Client: What surface of the target does this antibody Fv cover?

Consultant: It covers a patch of loops and neighbouring strands on a cupin type-2 domain-containing protein, with polar and nonpolar side chains interspersed. Nothing here is measured in a lab: the structures are predicted, and each effect is judged by a model's score for the interface.

Client: These are the starting sequences.

Target: MAIPHVTPGQAIDIRPSADDPDGARTVALFKSRDLEVMRLVLTAGKALPPHKVAHEITIQCISGALAVTTDAGRHQLQAGQLLYLDREAVHDVLALEDAMALVTVVLP

Fv: VH: QVQLQQSGADLVRPGASVKLSCTASGFDITFYNMHWVKQRPEQGLEWIGRISLYIRTIKYAPKFQDKATLTADTSSNTAYLQLSSLTSEDTAVYYCGRLGHSDSWGQGTTLTVSS VL: DIVMTQSQKLMSTSVGDRVSITCKASQIVDSNVAWYQQKPGQSPKPLIYLASYRHTGVPDRFTGSGSGTDFTLTINNVQSDDLADYFCLQHYSDPFTFGAGTKLELK

Here is the predicted structure of the unmutated complex.
């Protein structure tokens, strides 16, 4: 797991590369002392299996739409929308269409 | 208010190509998947493919792989379906839209391929 | 390709009835099924997504259920405005595929 270090204040480009032969893919963007941020890409119908993280996370949908399922129910997240999940929430993520999201994980 | 306006009905000769358009208002096609669907009375609804502009992927149903080309122009917020080597089997109504979880479909474009 | 089978091509009903339209997938599609209504000369109108969630503006009398391979669209208290063709769609795996449709008509 080689996650690049970025300097605080350094901008990083989250946009897909035009040169990627298979289109955009999931990548780790950075990990700091308190945060891990990744760009999540899922093809329509694909899901991440249920999992949980120790602290709160945010999921910001950039493109497409996702369904996030927790014990409290299923929540739709479209382009331009953001939700957060409480610490230790069990959740899965299903792509309702080809989707890209920015996921921020608070670290212990 | 979300709207998808498709180009008007077209009458074309066999062997030609045609480019159908689908202009969106109320949302930016850059950030959504745009699908195309063919409808004939005896064959029902057939998924042609989708273009996912931000993610930079295009997917085609196998039977349309050599027939259809999906493109888009983000500056005009317009998706396009190009159909090549037209035959009478391409006579149909063509819809653009978002599928599955969207309430956005265009009004359809009737294409008639006449020998 | 995943085949979506709507075994009833035509269903006759009366205003006020409860009608169930079925759709069976040839493979597991989890809950990635949508339902559409189409009237003559119109584009399909979305009703249900993810097997059971109503689109905005769809009356409560339309309900979707099922998961895996067996899916049902139920229309309670059928009204004359509900007379149309109904299609299922799986959006679990490429290529996306539609059912052949079920026509609902008055008896």
């Amino acid at each position: 797991m080689a996650i690049p270090h970025v300097t605080p204040g350094q901008a990083i480009d989250i946009r897909p590369s035009a040169d990627d032969p298979d289109g955009a893919r999931t990548v780790a963007l950075f990990k700091s002392r308190d945060l891990e941020v990744m760009r999540l890409v899922l093809t329509a119908g694909k899901a991440l299996p249920p999992h949980k993280v120790a602290h709160e996370i945010t999921i910001q949908c950039i493109s497409g739409a996702l369904a996030v399922t927790t014990d409290a129910g299923r929540h739709q997240l479209q382009a331009g929308q953001l939700l957060y999940l409480d610490r230790e929430a069990v959740h899965d993520v299903l792509a309702l269409e080809d989707a890209m999201a920015l996921v921020t994980v608070v670290l212990p | 208010q979300v709207q998808l306006q498709q180009s008007g009905a077209d009458l074309v000769r066999p062997g030609a190509s045609v480019k159908l358009s689908c202009t969106a208002s109320g949302f930016d096609i850059t950030f959504y998947n745009m699908h195309w669907v063919k409808q004939r009375p005896e064959q029902g609804l057939e998924w042609i493919g989708r273009i996912s502009l931000y993610i930079r992927t295009i997917k085609y149903a196998p039977k349309f792989q050599d027939k259809a080309t999906l493109t888009a122009d983000t500056s005009s917020n317009t998706a396009y379906l190009q159909l090549s080597s037209l035959t009478s089997e391409d006579t149909a109504v063509y819809y653009c839209g978002r599928l599955g979880h969207s309430d956005s479909w265009g009004q359809g474009t009737t294409l008639t391929v006449s020998s | 390709d995943i085949v979506m089978t709507q075994s009833q091509k035509l269903m006759s009903t009366s205003v006020g009835d409860r009608v169930s339209i079925t759709c069976k997938a040839s493979q597991i599609v989890d809950s990635n099924v949508a339902w559409y209504q189409q009237k003559p000369g119109q584009s399909p109108k979305p009703l249900i997504y993810l097997a059971s969630y109503r689109h905005t503006g769809v009356p409560d009398r339309f309900t979707g259920s099922g998961s895996g391979t067996d899916f049902t669209l139920t229309i309670n208290n059928v009204q004359s405005d509900d007379l149309a063709d109904y299609f299922c769609l799986q959006h679990y795996s490429d290529p996306f595929t539609f059912g052949a449709g079920t026509k609902l008509e008055l008896k």

Numbering is sequential along each chain; H: and L: mark the heavy and light chains, and unprefixed residues are the target's. What happens with H:F31L and H:H101L?

Consultant: This candidate is inferior by the score. In CDR-H3, H:Leu101 touches Leu96 but loses the histidine's packing and hydrogen bond with Glu97, and the H:Arg98 salt bridge to Glu97 also goes. In CDR-H1, H:Leu31 gains Ala79 but drops a backbone hydrogen bond to Ser63. Either substitution could be responsible.

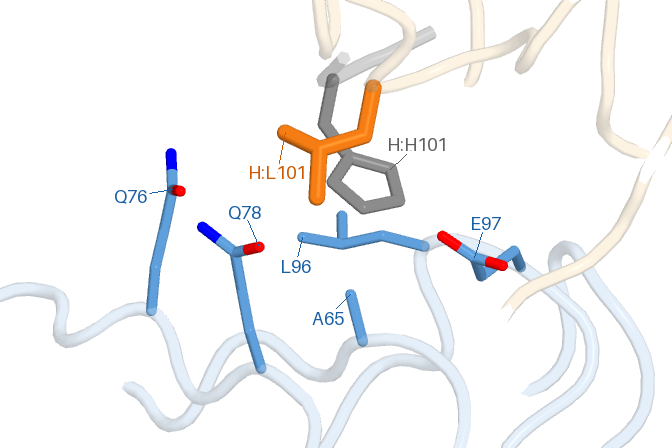
H:H101L near Leu96 and Glu97, with the old side chain gray, the new one orange and target residues blue. These views use one predicted model apiece and draw its polar contacts as dashes; the discussion ignores those that don't recur across predictions.

Client: What about H:Y32D with H:S52K?

Consultant: It is expected to be a much weaker binder. H:Tyr32 rests on Ala79 and H:Ser52 hydrogen-bonds to Asp98, but the candidate cannot be placed reliably. Lysine might complement Asp98 in charge yet be too long for the serine's space.

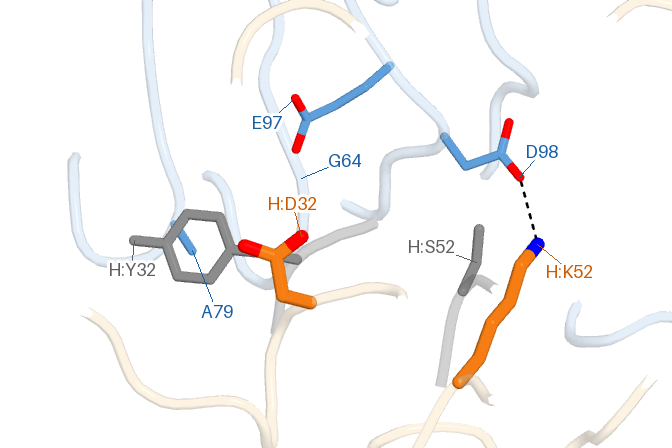
H:Y32D and H:S52K with Ala79, Glu97 and Asp98.

Client: And H:N33D with L:Y49I?

Consultant: That is far inferior by the score, again with no dependable placement. H:Asn33 hydrogen-bonds to Glu97 and the Asp98 backbone, so aspartate there plausibly meets repulsion from both acids. The framework residue L:Tyr49 only grazes Gln76, though its replacement may contribute.

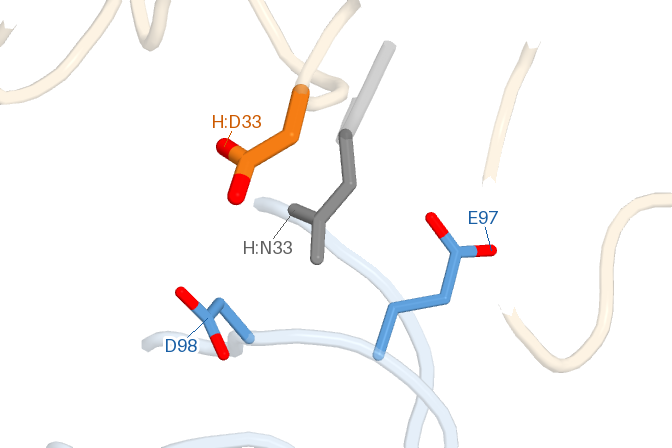
H:N33D beside Glu97 and Asp98.

Client: How do H:L53I and H:R56Y fare in CDR-H2?

Consultant: They give a candidate expected to be a stronger binder, which becomes the parent sequence. H:Arg56 touches Pro16 and Ala18; tyrosine lies along the whole stretch from Arg15 to Ala18 and hydrogen-bonds to Arg15. The backbones of H:Ile53 and H:Tyr54 also bond to Arg15, while H:Ile55 loses its bond to Ala24. A neutral ring probably suits this positively charged loop, although the two substitutions aren't separated.

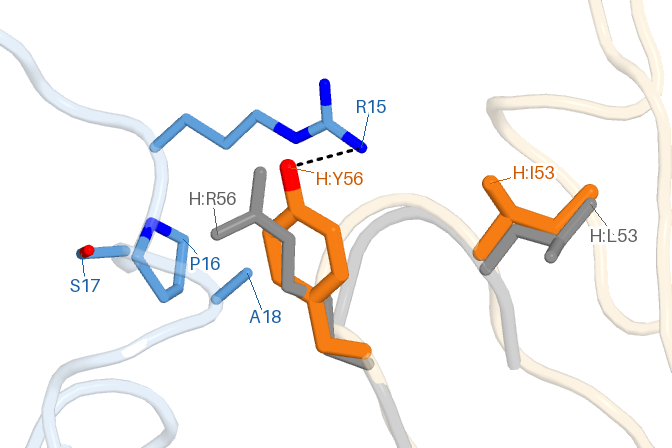
H:R56Y and H:L53I with Arg15, Pro16, Ser17 and Ala18.

Client: What do H:F31Y and H:H101F do?

Consultant: The result is about level by the score, so the parent sequence stays. H:Tyr31 keeps the phenylalanine's contacts with Ser63 and Gly64. H:Phe101 trades the Glu97 hydrogen bond for packing against Gln76 and Leu96, suggesting that this bond is dispensable when a ring remains.

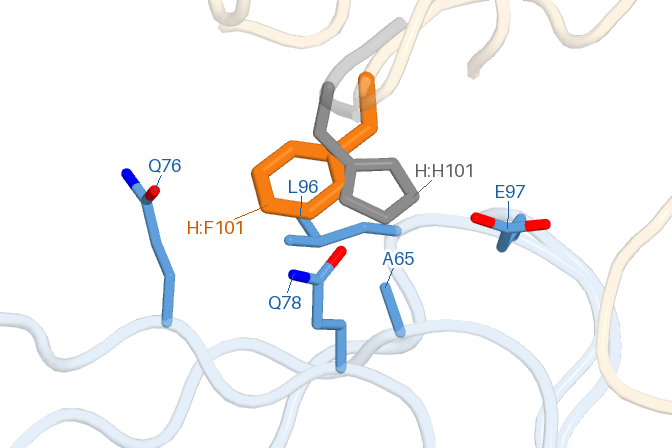
H:H101F among Ala65, Gln76, Leu96 and Glu97.

Client: And H:F31M with L:Y49N?

Consultant: By the score, that candidate is far inferior. H:Met31 keeps the backbone bond to Gly64 but leaves Ser63, and L:Asn49 hydrogen-bonds to Gln76 as the tyrosine does in this parent sequence. H:Ser52 loses its bond to Asp98 while H:Thr57 gains one. These modest shifts don't explain so large a drop.

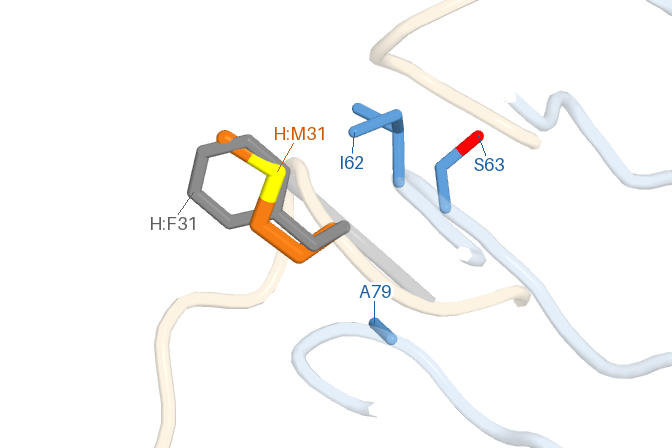
H:F31M near Ile62, Ser63 and Ala79.

Client: What comes of H:T57I and L:F96W?

Consultant: The candidate is superior by the score, and both substitutions enter the parent sequence. H:Thr57 merely brushes Ala24 and Asp98, whereas the larger isoleucine settles against both. In CDR-L3, L:Trp96 touches Ala44 as phenylalanine does, and elsewhere L:Tyr53 gains a hydrogen bond to Arg74. Fuller packing may account for the gain.

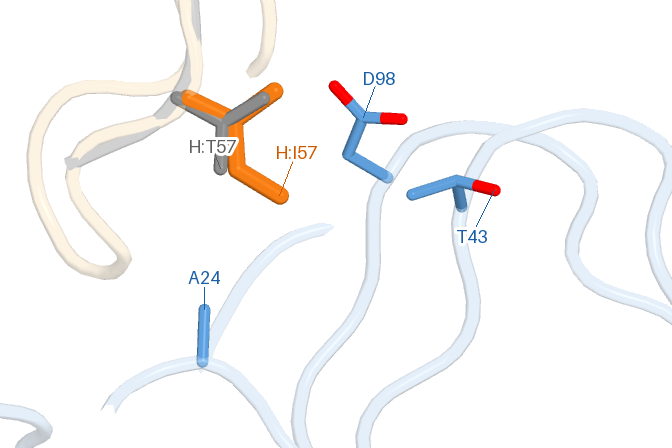
H:T57I with Ala24, Thr43 and Asp98.

Client: How about H:T30I and H:G100L?

Consultant: This is expected to be a stronger binder and takes over as the parent sequence. H:Gly100 makes no lasting contact, but leucine meets Leu96 in a hydrophobic pairing, while H:His101 gives up some packing. H:Ile30 skims Arg15 where threonine skims Ser63. The leucine is the more obvious explanation, though an unproven one.

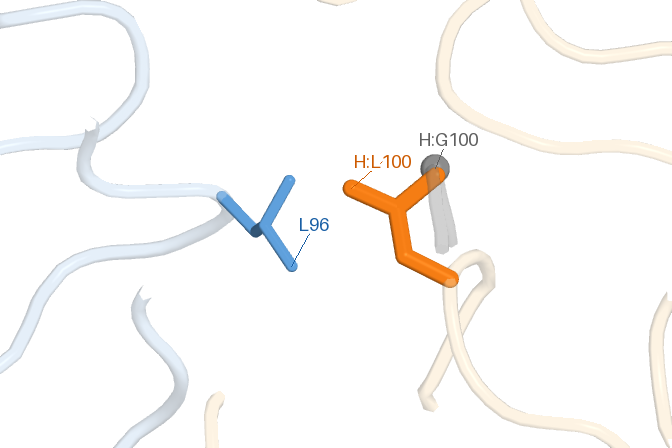
H:G100L beside Leu96.

Client: What about H:Y32K with H:Y54P?

Consultant: A much weaker binder is expected. H:Tyr54 packs against Arg15, Ile62, Ser63 and Met100; proline only grazes Pro16 and Ser63 and lacks a backbone NH. The hydrogen bonds to Arg15 from H:Ile53, H:Tyr54 and H:Tyr56 all vanish. H:Lys32 also exchanges firm contact with Ala79 for glancing ones.

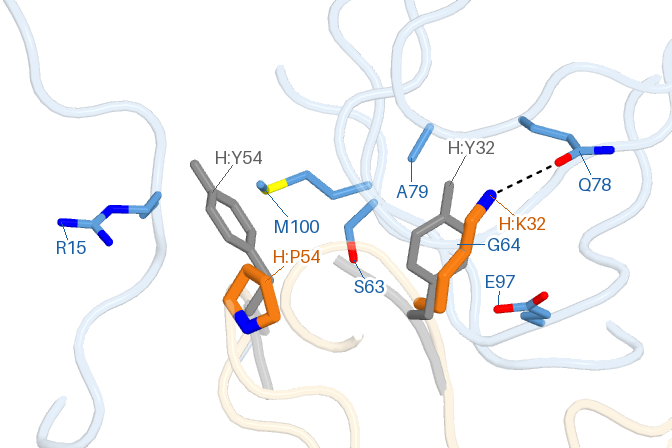
H:Y54P and H:Y32K with Arg15, Ser63, Ala79 and Met100.

Client: And H:N33Q with H:Y56R?

Consultant: That is inferior by the score. Restoring H:Arg56 keeps contact with Pro16 but puts a positive charge close to Arg15, replacing the tyrosine's broad coverage. The longer H:Gln33 loses the side-chain hydrogen bond to Glu97 and the packing against Asp98. Both changes plausibly hurt.

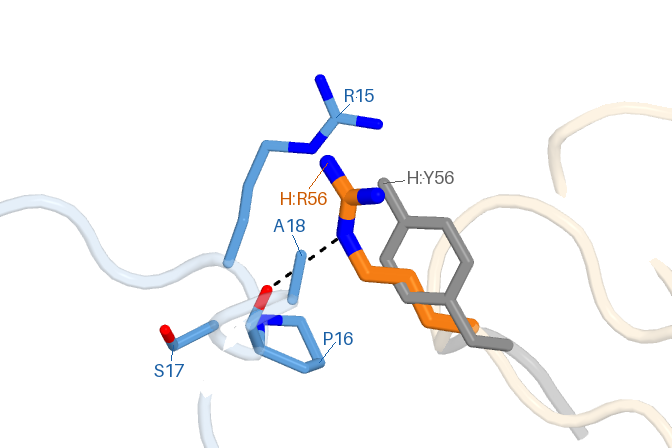
H:Y56R beside the loop from Arg15 to Ala18.

Client: What follows from H:Y54N and H:L100M?

Consultant: The candidate is expected to be a weaker binder. H:Asn54 hydrogen-bonds to Ser63 and still touches Met100, but leaves Ile62 and Arg15, and its neighbours' bonds to Arg15 go too. H:Met100 retains Leu96 and adds Gln76 and Glu97, so suspicion falls mainly on the missing ring.

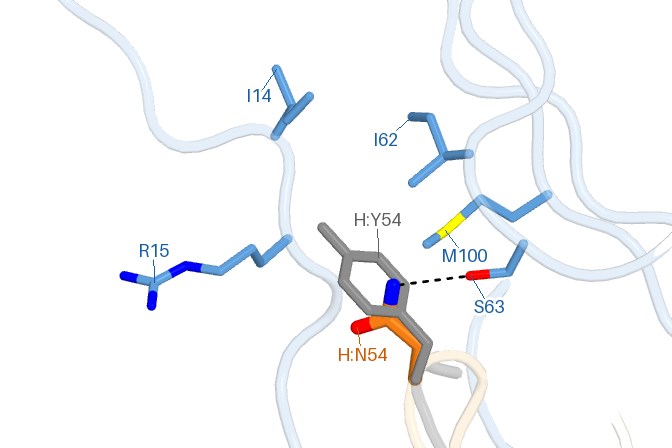
H:Y54N with Arg15, Ile62, Ser63 and Met100.

Client: And H:I30T with H:Y54L?

Consultant: By the score it is inferior. H:Leu54 packs against Ser63 and Met100 but misses Ile62 and Arg15, and the same hydrogen bonds disappear. H:Thr30 returns to brushing Ser63. Hydrophobicity alone seems insufficient at H:54.

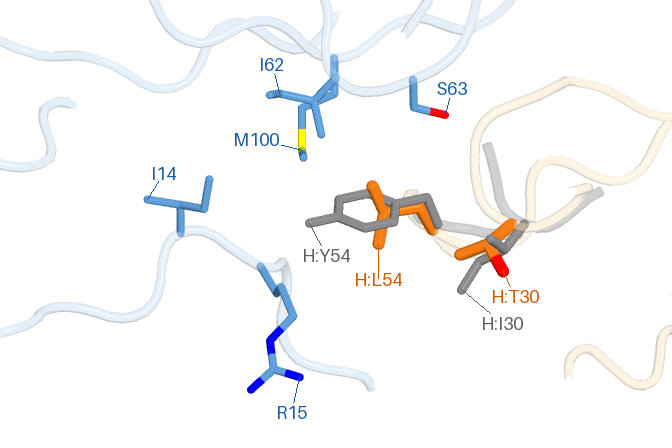
H:Y54L and H:I30T with Arg15, Ile62, Ser63 and Met100.

Client: How does H:Y56I do with L:L50Q?

Consultant: It is expected to be a far weaker binder. Of the loop residues that tyrosine covers, H:Ile56 touches only Pro16, and CDR-H2 loses its hydrogen bonds to Arg15. In CDR-L2, L:Gln50 keeps the leucine's contacts with Arg74 and Leu96, which points toward the heavy-chain substitution without isolating it.

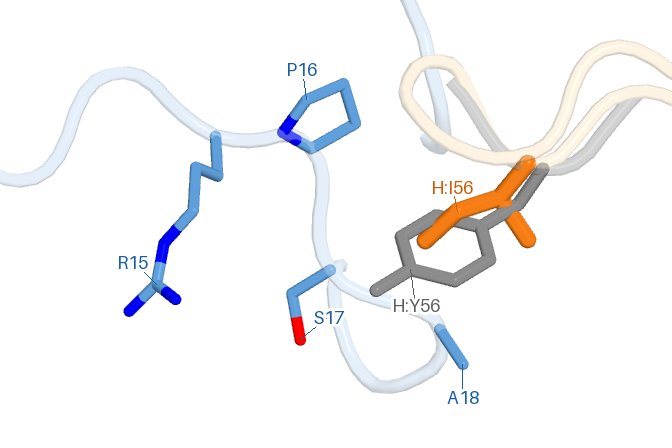
H:Y56I with Arg15, Pro16, Ser17 and Ala18.

Client: What about H:R50W and L:H91Q?

Consultant: The pair is far inferior by the score. H:Trp50 touches Ala44, Glu97 and Asp98 but cannot make the arginine's salt bridge to Asp98. H:Asn33 and H:Ser52 each lose a hydrogen bond, and a new bridge from H:Lys59 to Asp98 apparently doesn't compensate. Both residues tried at L:91 hardly reach the target.

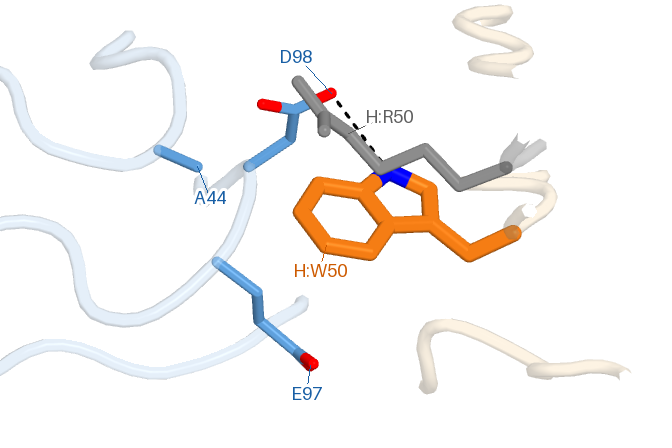
H:R50W with Ala44, Glu97 and Asp98.

Client: And H:Y54D with L:L50S?

Consultant: A much weaker binder is expected. Like asparagine, H:Asp54 bonds to Ser63 and touches Met100 while the Arg15 bonds are lost, despite its opposite charge. L:Ser50 hydrogen-bonds to Arg74 but gives up packing there and on Leu96. Both probably leave nonpolar surface uncovered.

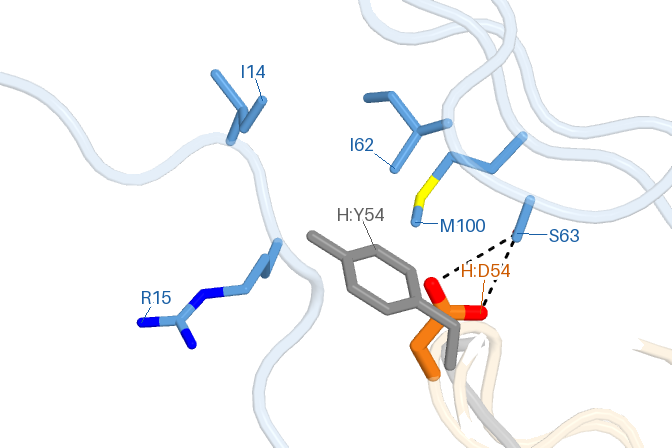
H:Y54D with Arg15, Ile62, Ser63 and Met100.

Client: Which design is best overall?

Consultant: The one carrying H:T30I, H:L53I, H:R56Y, H:T57I, H:G100L and L:F96W. It has a confidently predicted interface and is expected to be a much stronger binder than the start.

Its sequence: VH: QVQLQQSGADLVRPGASVKLSCTASGFDIIFYNMHWVKQRPEQGLEWIGRISIYIYIIKYAPKFQDKATLTADTSSNTAYLQLSSLTSEDTAVYYCGRLLHSDSWGQGTTLTVSS VL: DIVMTQSQKLMSTSVGDRVSITCKASQIVDSNVAWYQQKPGQSPKPLIYLASYRHTGVPDRFTGSGSGTDFTLTINNVQSDDLADYFCLQHYSDPWTFGAGTKLELK

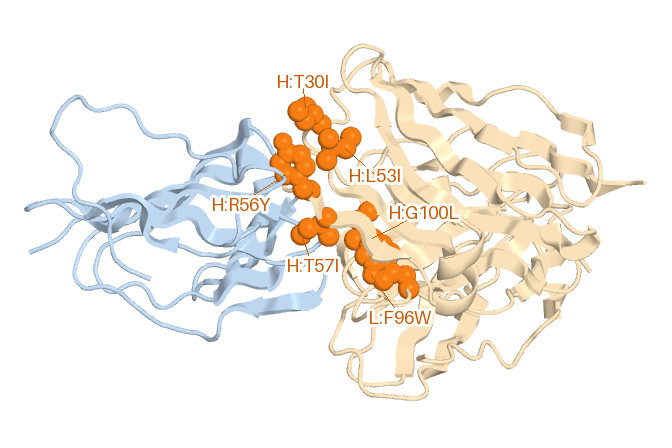
The final complex, with the target pale blue, the binder pale orange and side chains that differ from the start as orange spheres.

Client: What does this target want from a binder?

Consultant: Substitutions come in pairs, so single-position lessons are inferences. The predictions favor tyrosines at H:54 and H:56, the first spanning Arg15, Ile62 and Met100, the second lining the loop from Arg15 to Ala18. Around Glu97 and Asp98, they favor compact hydrogen-bonding side chains at H:Asn33 and H:Ser52, plus the H:Arg50 salt bridge. Nonpolar packing completes the interface: H:Ile57 against Asp98, and H:Leu100 and L:Leu50 against Leu96. Rings seem worth keeping at H:31, H:32, H:101 and L:49. The predictions disfavor shrinking either CDR-H2 tyrosine, placing arginine beside Arg15, or bringing an acid up to Glu97 and Asp98.